# Reading a minibinder's interface with a DUF3788 protein

The target is a DUF3788 domain-containing protein from Candidatus Thorarchaeota, possibly just one domain of it. Every structure and outcome here is a computed prediction, and none comes from an assay.

Target sequence: MKLDRLNTERIQLNVEIFVTKGDAEGSNDAPSNNEMMNFLGNRGGKMWKAITKYLSENYEFEPVREKDELDSTIRYRRSGKTLITFYPKKDELTVLIIFGKKEVEKFENSKDEFSPEIVELFENTNQYHDGRWLHIKVPPFEGFEDIRKLLRIKRKPKKGT

Starting binder: MTDEERAREIYFLMHRLGIEPPPADEPLPAIGDVEEAIARLPEEERRARRELIRELLALLEQQ

The two are predicted to dock like this:
Amino acid sequence: MKLDRLNTERIQLNVEIFVTKGDAEGSNDAPSNNEMMNFLGNRGGKMWKAITKYLSENYEFEPVREKDELDSTIRYRRSGKTLITFYPKKDELTVLIIFGKKEVEKFENSKDEFSPEIVELFENTNQYHDGRWLHIKVPPFEGFEDIRKLLRIKRKPKKGT
Amino acid sequence: MTDEERAREIYFLMHRLGIEPPPADEPLPAIGDVEEAIARLPEEERRARRELIRELLALLEQQ
């Protein structure tokens, strides 16, 4: 079987990722929220701050910076599970939430609680063997409450929302 | 690691490499198919992503 190359600009060599001088990638030496907000631009940075504050207050997943010279992927992981993935780029944040079969069923039963933008994204997202990959770009997306609800479908928060 | 967790990690790493995972109605990729796709990447990209490639191939060998 011949596997196709994705048309992905996220994987371009030497993307302007803010990689601090690292003694070891994956250490607790992550960029500050201010540094991230400046890199992501106004709208992406605002969304980043809202999501990461929500994660810290409601979940026990920890950020893991993926080792790579070409991108700055951040996954929030716990015990081999990933809750949410971030792809920061200059002036753009992409958020990835992967739904397995159980999460797809839950979303289908609660579509009326989501914005038309999220419903359209969900319905137009490719179904891979391992699940449905919801890529949410900021800008233009602005609906933090939708993201909070998507996360709740994937994992019940430790505390109330 | 469950079979489902391994498949998700394989697809995540393929996606990061810019290799499209197969559609839902096709089998999980064989390691040889992934190796051929990796070989088609530019050499400088393969060098920069050496650790990611090693992790991906190790997961595929566990299938």

The 63-residue binder lays its first helix across the target's strands, near target E66, R75 and W133. The following loop and second helix meet the target's N-terminus, while the third helix reaches target D68, L70 and D71. Each variant is compared with the reference, the best design so far, which is initially this one.

## H15E

Binder H15 rests against target L6 and W133 and hydrogen-bonds to target R10. How does glutamate fare there?

Result: Predicted affinity falls sharply, and the model finds no reliable pose. In this version of the binder, the acid may not make up for the lost ring contacts.

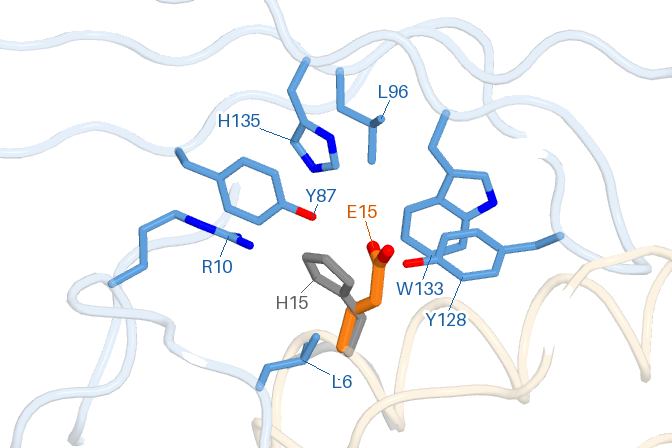
H15E laid onto the earlier pose near target L6, R10 and W133, with the old side chain gray, the new one orange and target residues blue. Only one of the repeated predictions is pictured each time, with dashes for its possible hydrogen bonds; the text goes by what most predictions agree on, which may be fewer bonds.

## I19Y

Binder I19, in the loop, leans on target L3. What does a larger, aromatic side chain do?

Result: Predicted binding is about the same, so I19 stays. Tyrosine also reaches target D4 and R5, but the loop loses contacts with target M1 and Q127, perhaps cancelling the gain.

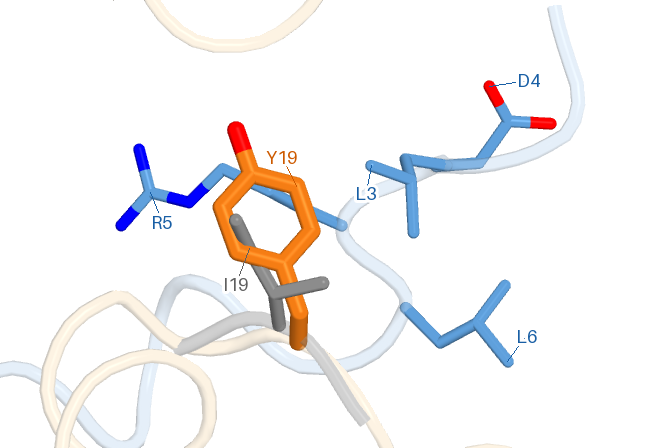
I19Y beside target L3, D4 and R5.

## R49Y

Binder R49, in the third helix, forms salt bridges with target D68 and D71 and touches target L70. Can tyrosine stand in?

Result: The variant is less likely to bind, by the model, and its placement is uncertain. A neutral ring cannot form salt bridges, which probably matters on this acidic loop.

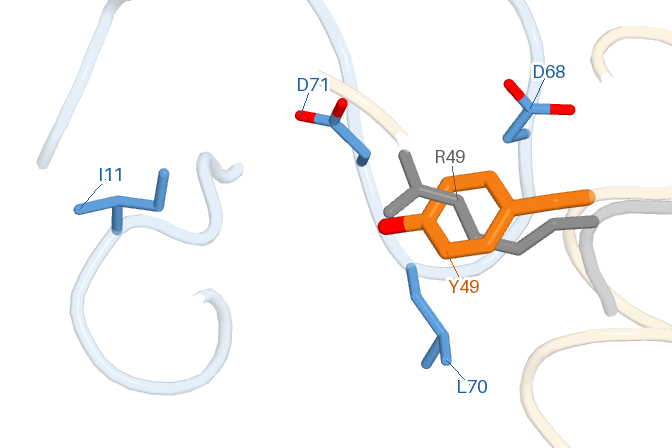
R49Y near target D68, L70 and D71.

## H15F

Binder H15 offers a polar ring to target L6, R10 and W133. What if the ring is nonpolar?

Result: Predicted affinity rises, and H15F enters the reference. Phenylalanine nestles among target L6, Y128, W133 and H135. Binder F12 gains contact with target Y87 and W133, and binder R8 pairs with target D130. Closer aromatic packing plausibly outweighs the lost hydrogen bond.

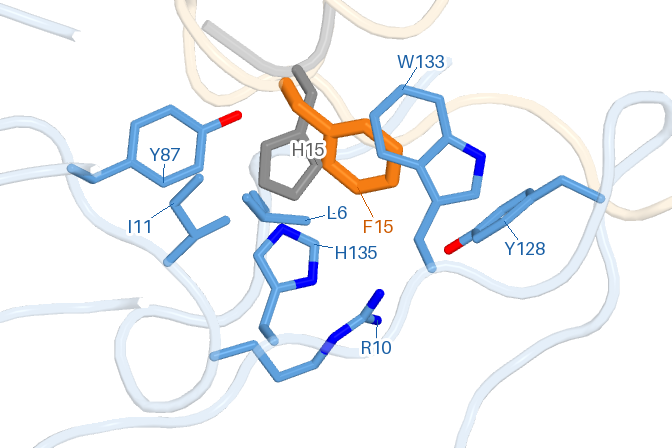
H15F among target L6, Y128, W133 and H135.

## R8Q

Binder R8, in the first helix, holds target D130 by a salt bridge and a hydrogen bond to its backbone. Is neutral glutamine enough?

Result: This variant is expected to be a weaker binder, with no dependable pose. The charge pair seems useful in the present reference.

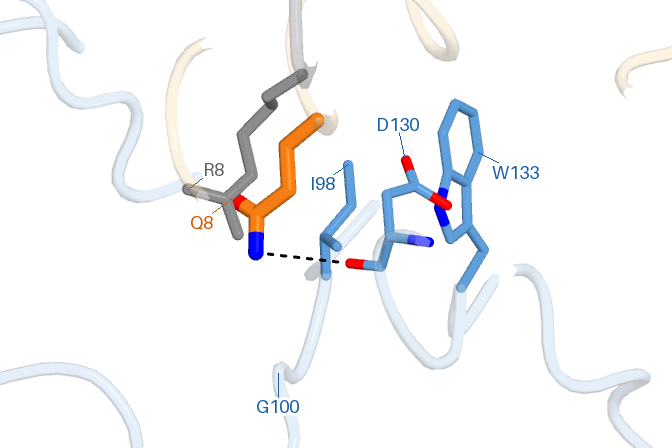
R8Q near target D130 and W133.

## L17G

Binder L17, at the end of the first helix, only grazes target R5 and L13. What happens without its side chain?

Result: Predicted binding is far weaker, and no convincing complex emerges. Such light contacts do not explain the drop. Glycine may destabilize the helix or the binder's own packing.

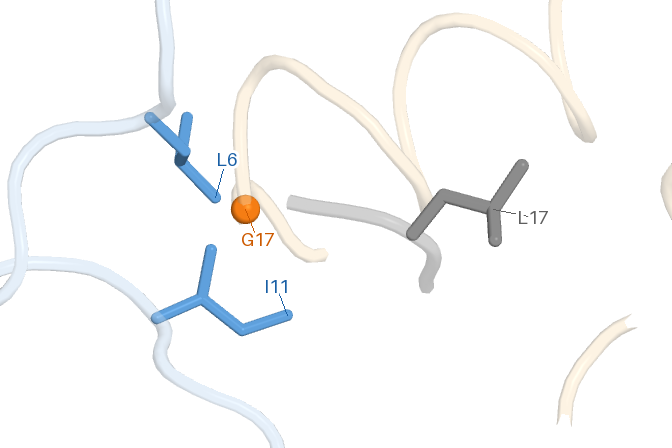
L17G laid onto the earlier pose near target L6 and I11.

## R16K

Binder R16, in the first helix, touches target L13 and bridges to target D68 and D71. Are the two basic side chains interchangeable?

Result: Predicted affinity falls. Lysine keeps both bridges and hydrogen-bonds to target T73, but binder F12 loses target Y87, F15 loses target H135, and E20 loses target N126. Arginine may seat the helix better.

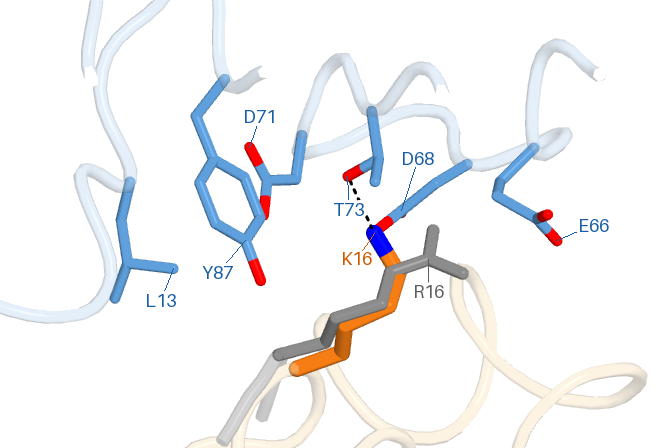
R16K with target D68, D71 and T73.

## A24Y

Binder A24, in the loop, lies against target Q127 and Y128 and shares a backbone hydrogen bond with the former. How does tyrosine fit?

Result: By the model, the variant is less likely to bind, and its pose is unresolved. The bulky ring may obstruct the close approach that backbone pairing needs.

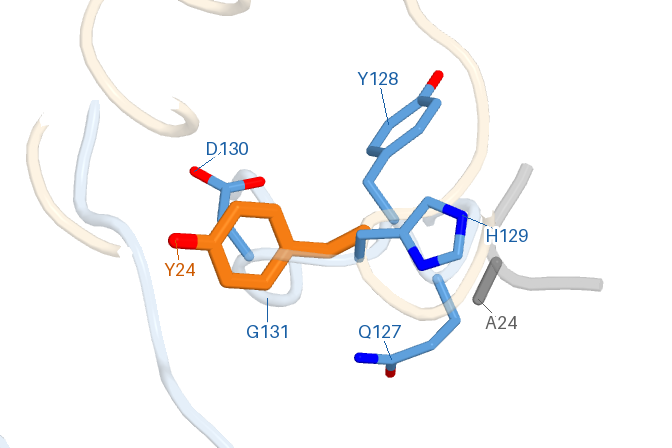
A24Y laid onto the earlier pose near target Q127, Y128 and H129.

## E9M+R16N+L52A

Binder E9 pairs with target R75, binder R16 pairs with target D68 and D71, and binder L52 brushes target D68. What follows when all three change?

Result: Predicted affinity drops steeply, leaving no trustworthy pose. Lost salt bridges are a plausible cause, but no single swap can be blamed.

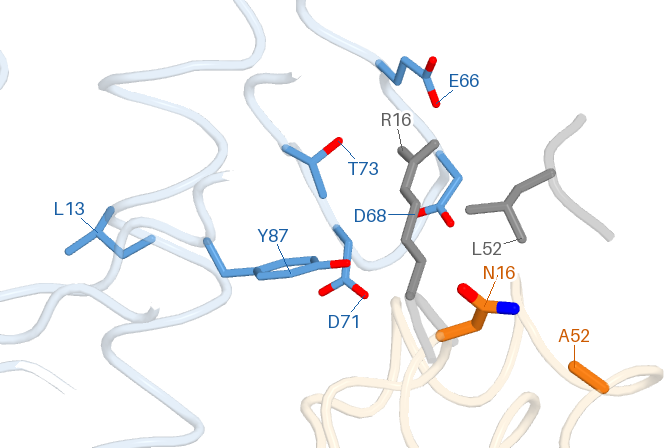
R16N and L52A near target E66, D68 and D71.

## L41M

Binder L41, between the second and third helices, rests on target R5. What does flexible methionine change?

Result: The variant is expected to be a stronger binder, so L41M is carried forward. Methionine only skims target R5. Binder R16 gains target T73 but loses its bridge to target D68, and other contacts also slip. These changes do not explain the improvement.

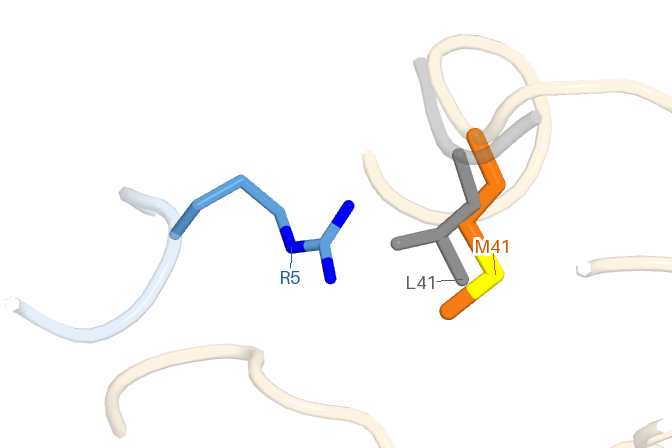
L41M beside target R5.

## R8Q with M41 in place

Binder R8 now touches target I98 and holds target D130, while sitting near the like charge of target K154. How does glutamine do in this setting?

Result: Predicted binding is weaker. Q8 keeps target I98 but releases target D130, and binder F15 loses target H135. With phenylalanine at 15, the salt bridge again appears worth having.

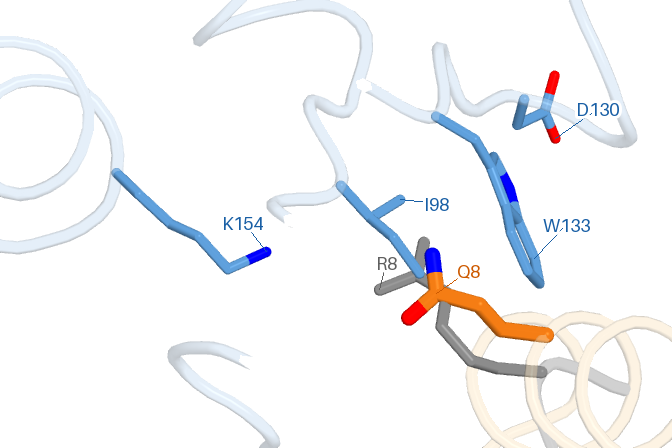
R8Q among target I98, D130 and K154.

## F12A+G18K+L52V

Binder F12 covers target T73, R75, T85, Y87 and W133. Binder G18 makes backbone hydrogen bonds with target R5 and L6, and binder L52 lightly meets target D68. How does this trio of swaps fare?

Result: The variant is much less likely to bind, by the model, which cannot place it reliably. Removing the ring or disturbing the glycine turn could each be costly, but their effects are not separated.

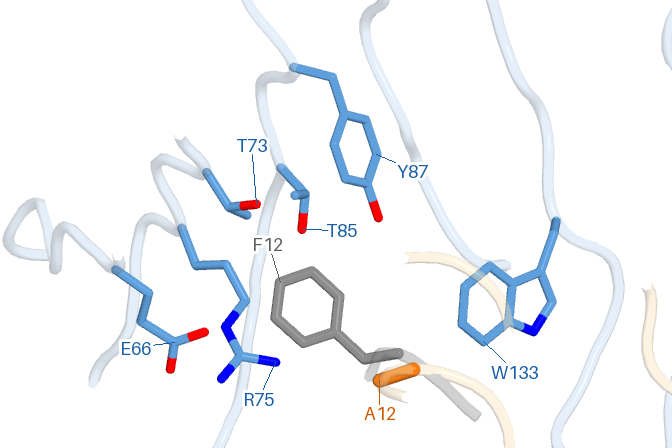
F12A facing target T73, R75, Y87 and W133.

## E5Y

Binder E5, early in the first helix, touches target G80. Does tyrosine make a difference?

Result: Predicted affinity is essentially unchanged, and E5 remains. The ring lies against target K81 instead, suggesting a tolerant edge of the interface.

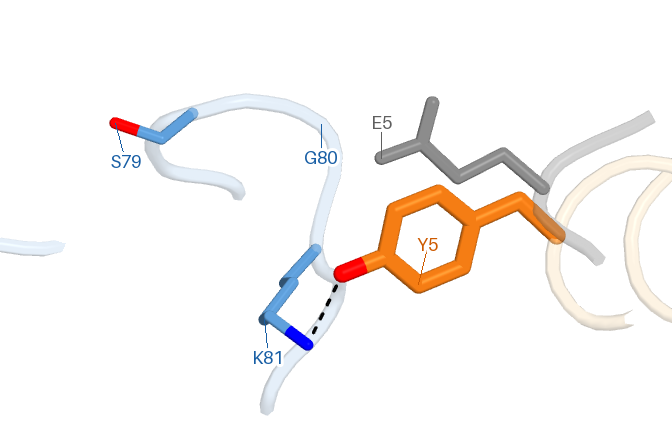
E5Y beside target S79, G80 and K81.

## E9R

Binder E9, in the first helix, forms a salt bridge with target R75. What does reversing its charge do?

Result: A weaker binder is expected. Arginine pairs with target E66 but puts positive charge beside target R75. Trading away the original bridge while adding repulsion probably costs more than the new pair returns.

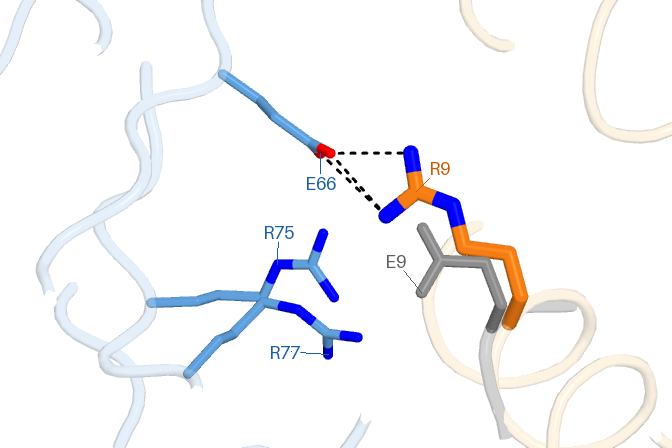
E9R near target E66, R75 and R77.

## E20D

Binder E20, in the loop, pairs its backbone with target D4 despite their like charges. It also touches target L6 and hydrogen-bonds to target N126 and Y128. What about a shorter acid?

Result: Predicted binding holds level, so E20 is kept. Aspartate loses target N126 but retains the backbone bond and target L6 and Y128, which may be sufficient.

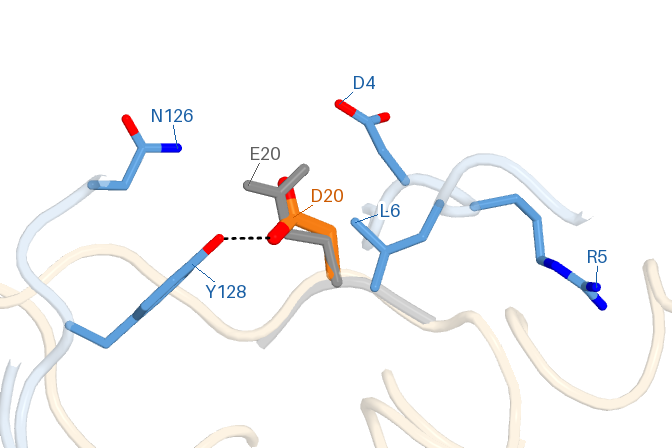
E20D among target D4, L6, N126 and Y128.

## E55R

Binder E55, in the third helix, has no lasting contact with the target. What does a charge reversal do here?

Result: Predicted affinity rises, and the reference takes on E55R. Arginine bridges to target E66 while lying near target R75, just as it did at position 9. The likely difference is that this swap sacrifices no existing bridge.

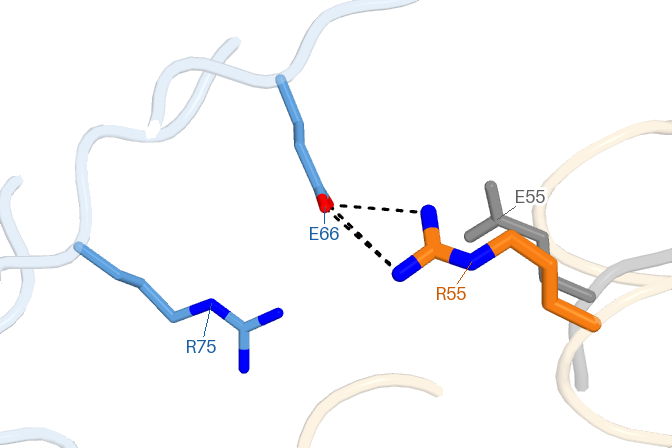
E55R with target E66 and R75.

## P23E

Binder P23, in the loop, sits loosely beside target Q127, Y128 and H129. Does glutamate change things?

Result: There is no clear shift in predicted affinity, and the reference keeps proline. Glutamate also makes only glancing contacts, so this side chain probably contributes little.

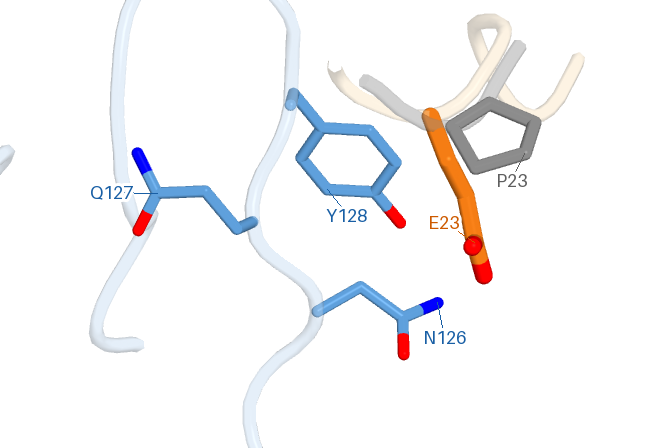
P23E near target N126, Q127 and Y128.

## R8Q+F15E+P23E

Binder R8 holds target D130 and touches target I98. Binder F15 sits against target L6, Y128 and W133, and binder P23 skirts target Q127 through H129. What do these swaps do together?

Result: Predicted binding is stronger, and all three join the reference. E15 hydrogen-bonds to target Y87 and H135 while touching target W133, and binder R16 regains target D68. Q8 and E23 make only faint contacts.

Earlier, glutamate at 15 and glutamine at 8 each lowered predicted affinity alone, and P23E was neutral. The new hydrogen bonds may pay off only in this background, which also includes M41 and R55. No swap can be credited individually.

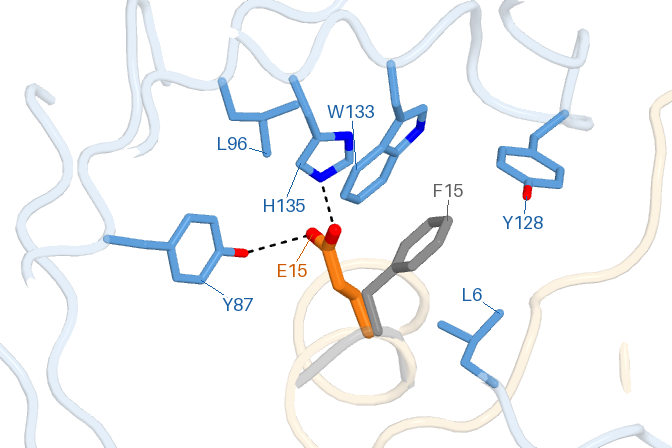
F15E among target Y87, W133 and H135.

## E20W

Binder E20 still pairs its backbone with target D4, close to that residue's negative charge, and touches target L6. How does a large neutral ring compare?

Result: Predicted affinity falls, so E20 stays. Tryptophan leans on and hydrogen-bonds to target Y128, but gives up target D4 and L6. Binder R16 also loses target D68. Since aspartate kept the backbone bond and was tolerated, that bond may matter more than relieving the repulsion.

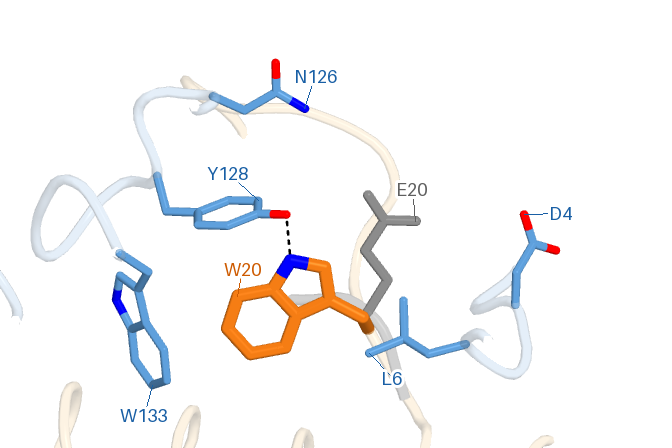
E20W near target D4, L6 and Y128.

## The final design

The best design carries R8Q+H15E+P23E+L41M+E55R relative to the start. It is expected to be a much stronger binder, and its interface is modelled with confidence.

Final binder: MTDEERAQEIYFLMERLGIEPPEADEPLPAIGDVEEAIARMPEEERRARRELIRRLLALLEQQ

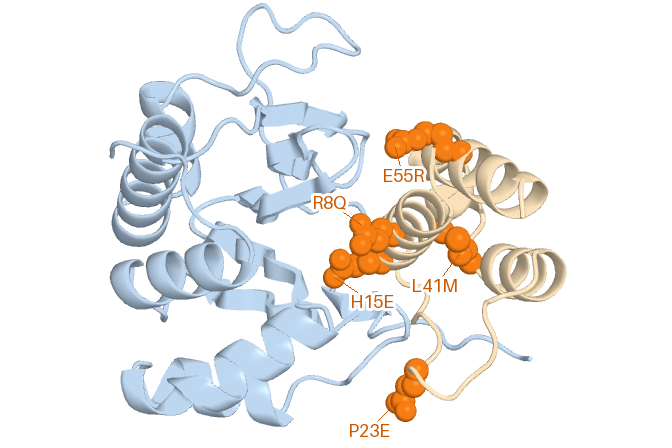
The final complex, with the target pale blue, the binder pale orange and side chains that differ from the start as orange spheres.

## What this target wants

The predictions favor arginines at binder positions 16, 49 and 55, facing the acidic patch of target E66, D68 and D71, and glutamate at 9, facing target R75. Binder Y11 and F12 supply aromatic packing, though Y11 was never varied and F12 changed only alongside other swaps.

Positions 8 and 15 depend on context. Phenylalanine at 15 does well with arginine at 8, while glutamate at 15 is favored only in the final combination, where it bonds to target Y87 and H135.

In the loop, the predictions favor keeping backbone hydrogen bonds from binder G18, E20 and A24 to target L6, D4 and Q127, respectively. Methionine is preferred to leucine at 41 for unclear reasons, and positions 5, 19 and 23 tolerate the swaps tried. The model disfavors bulky rings at 20 and 24, glycine at 17, lysine at 16, tyrosine at 49 and arginine at 9.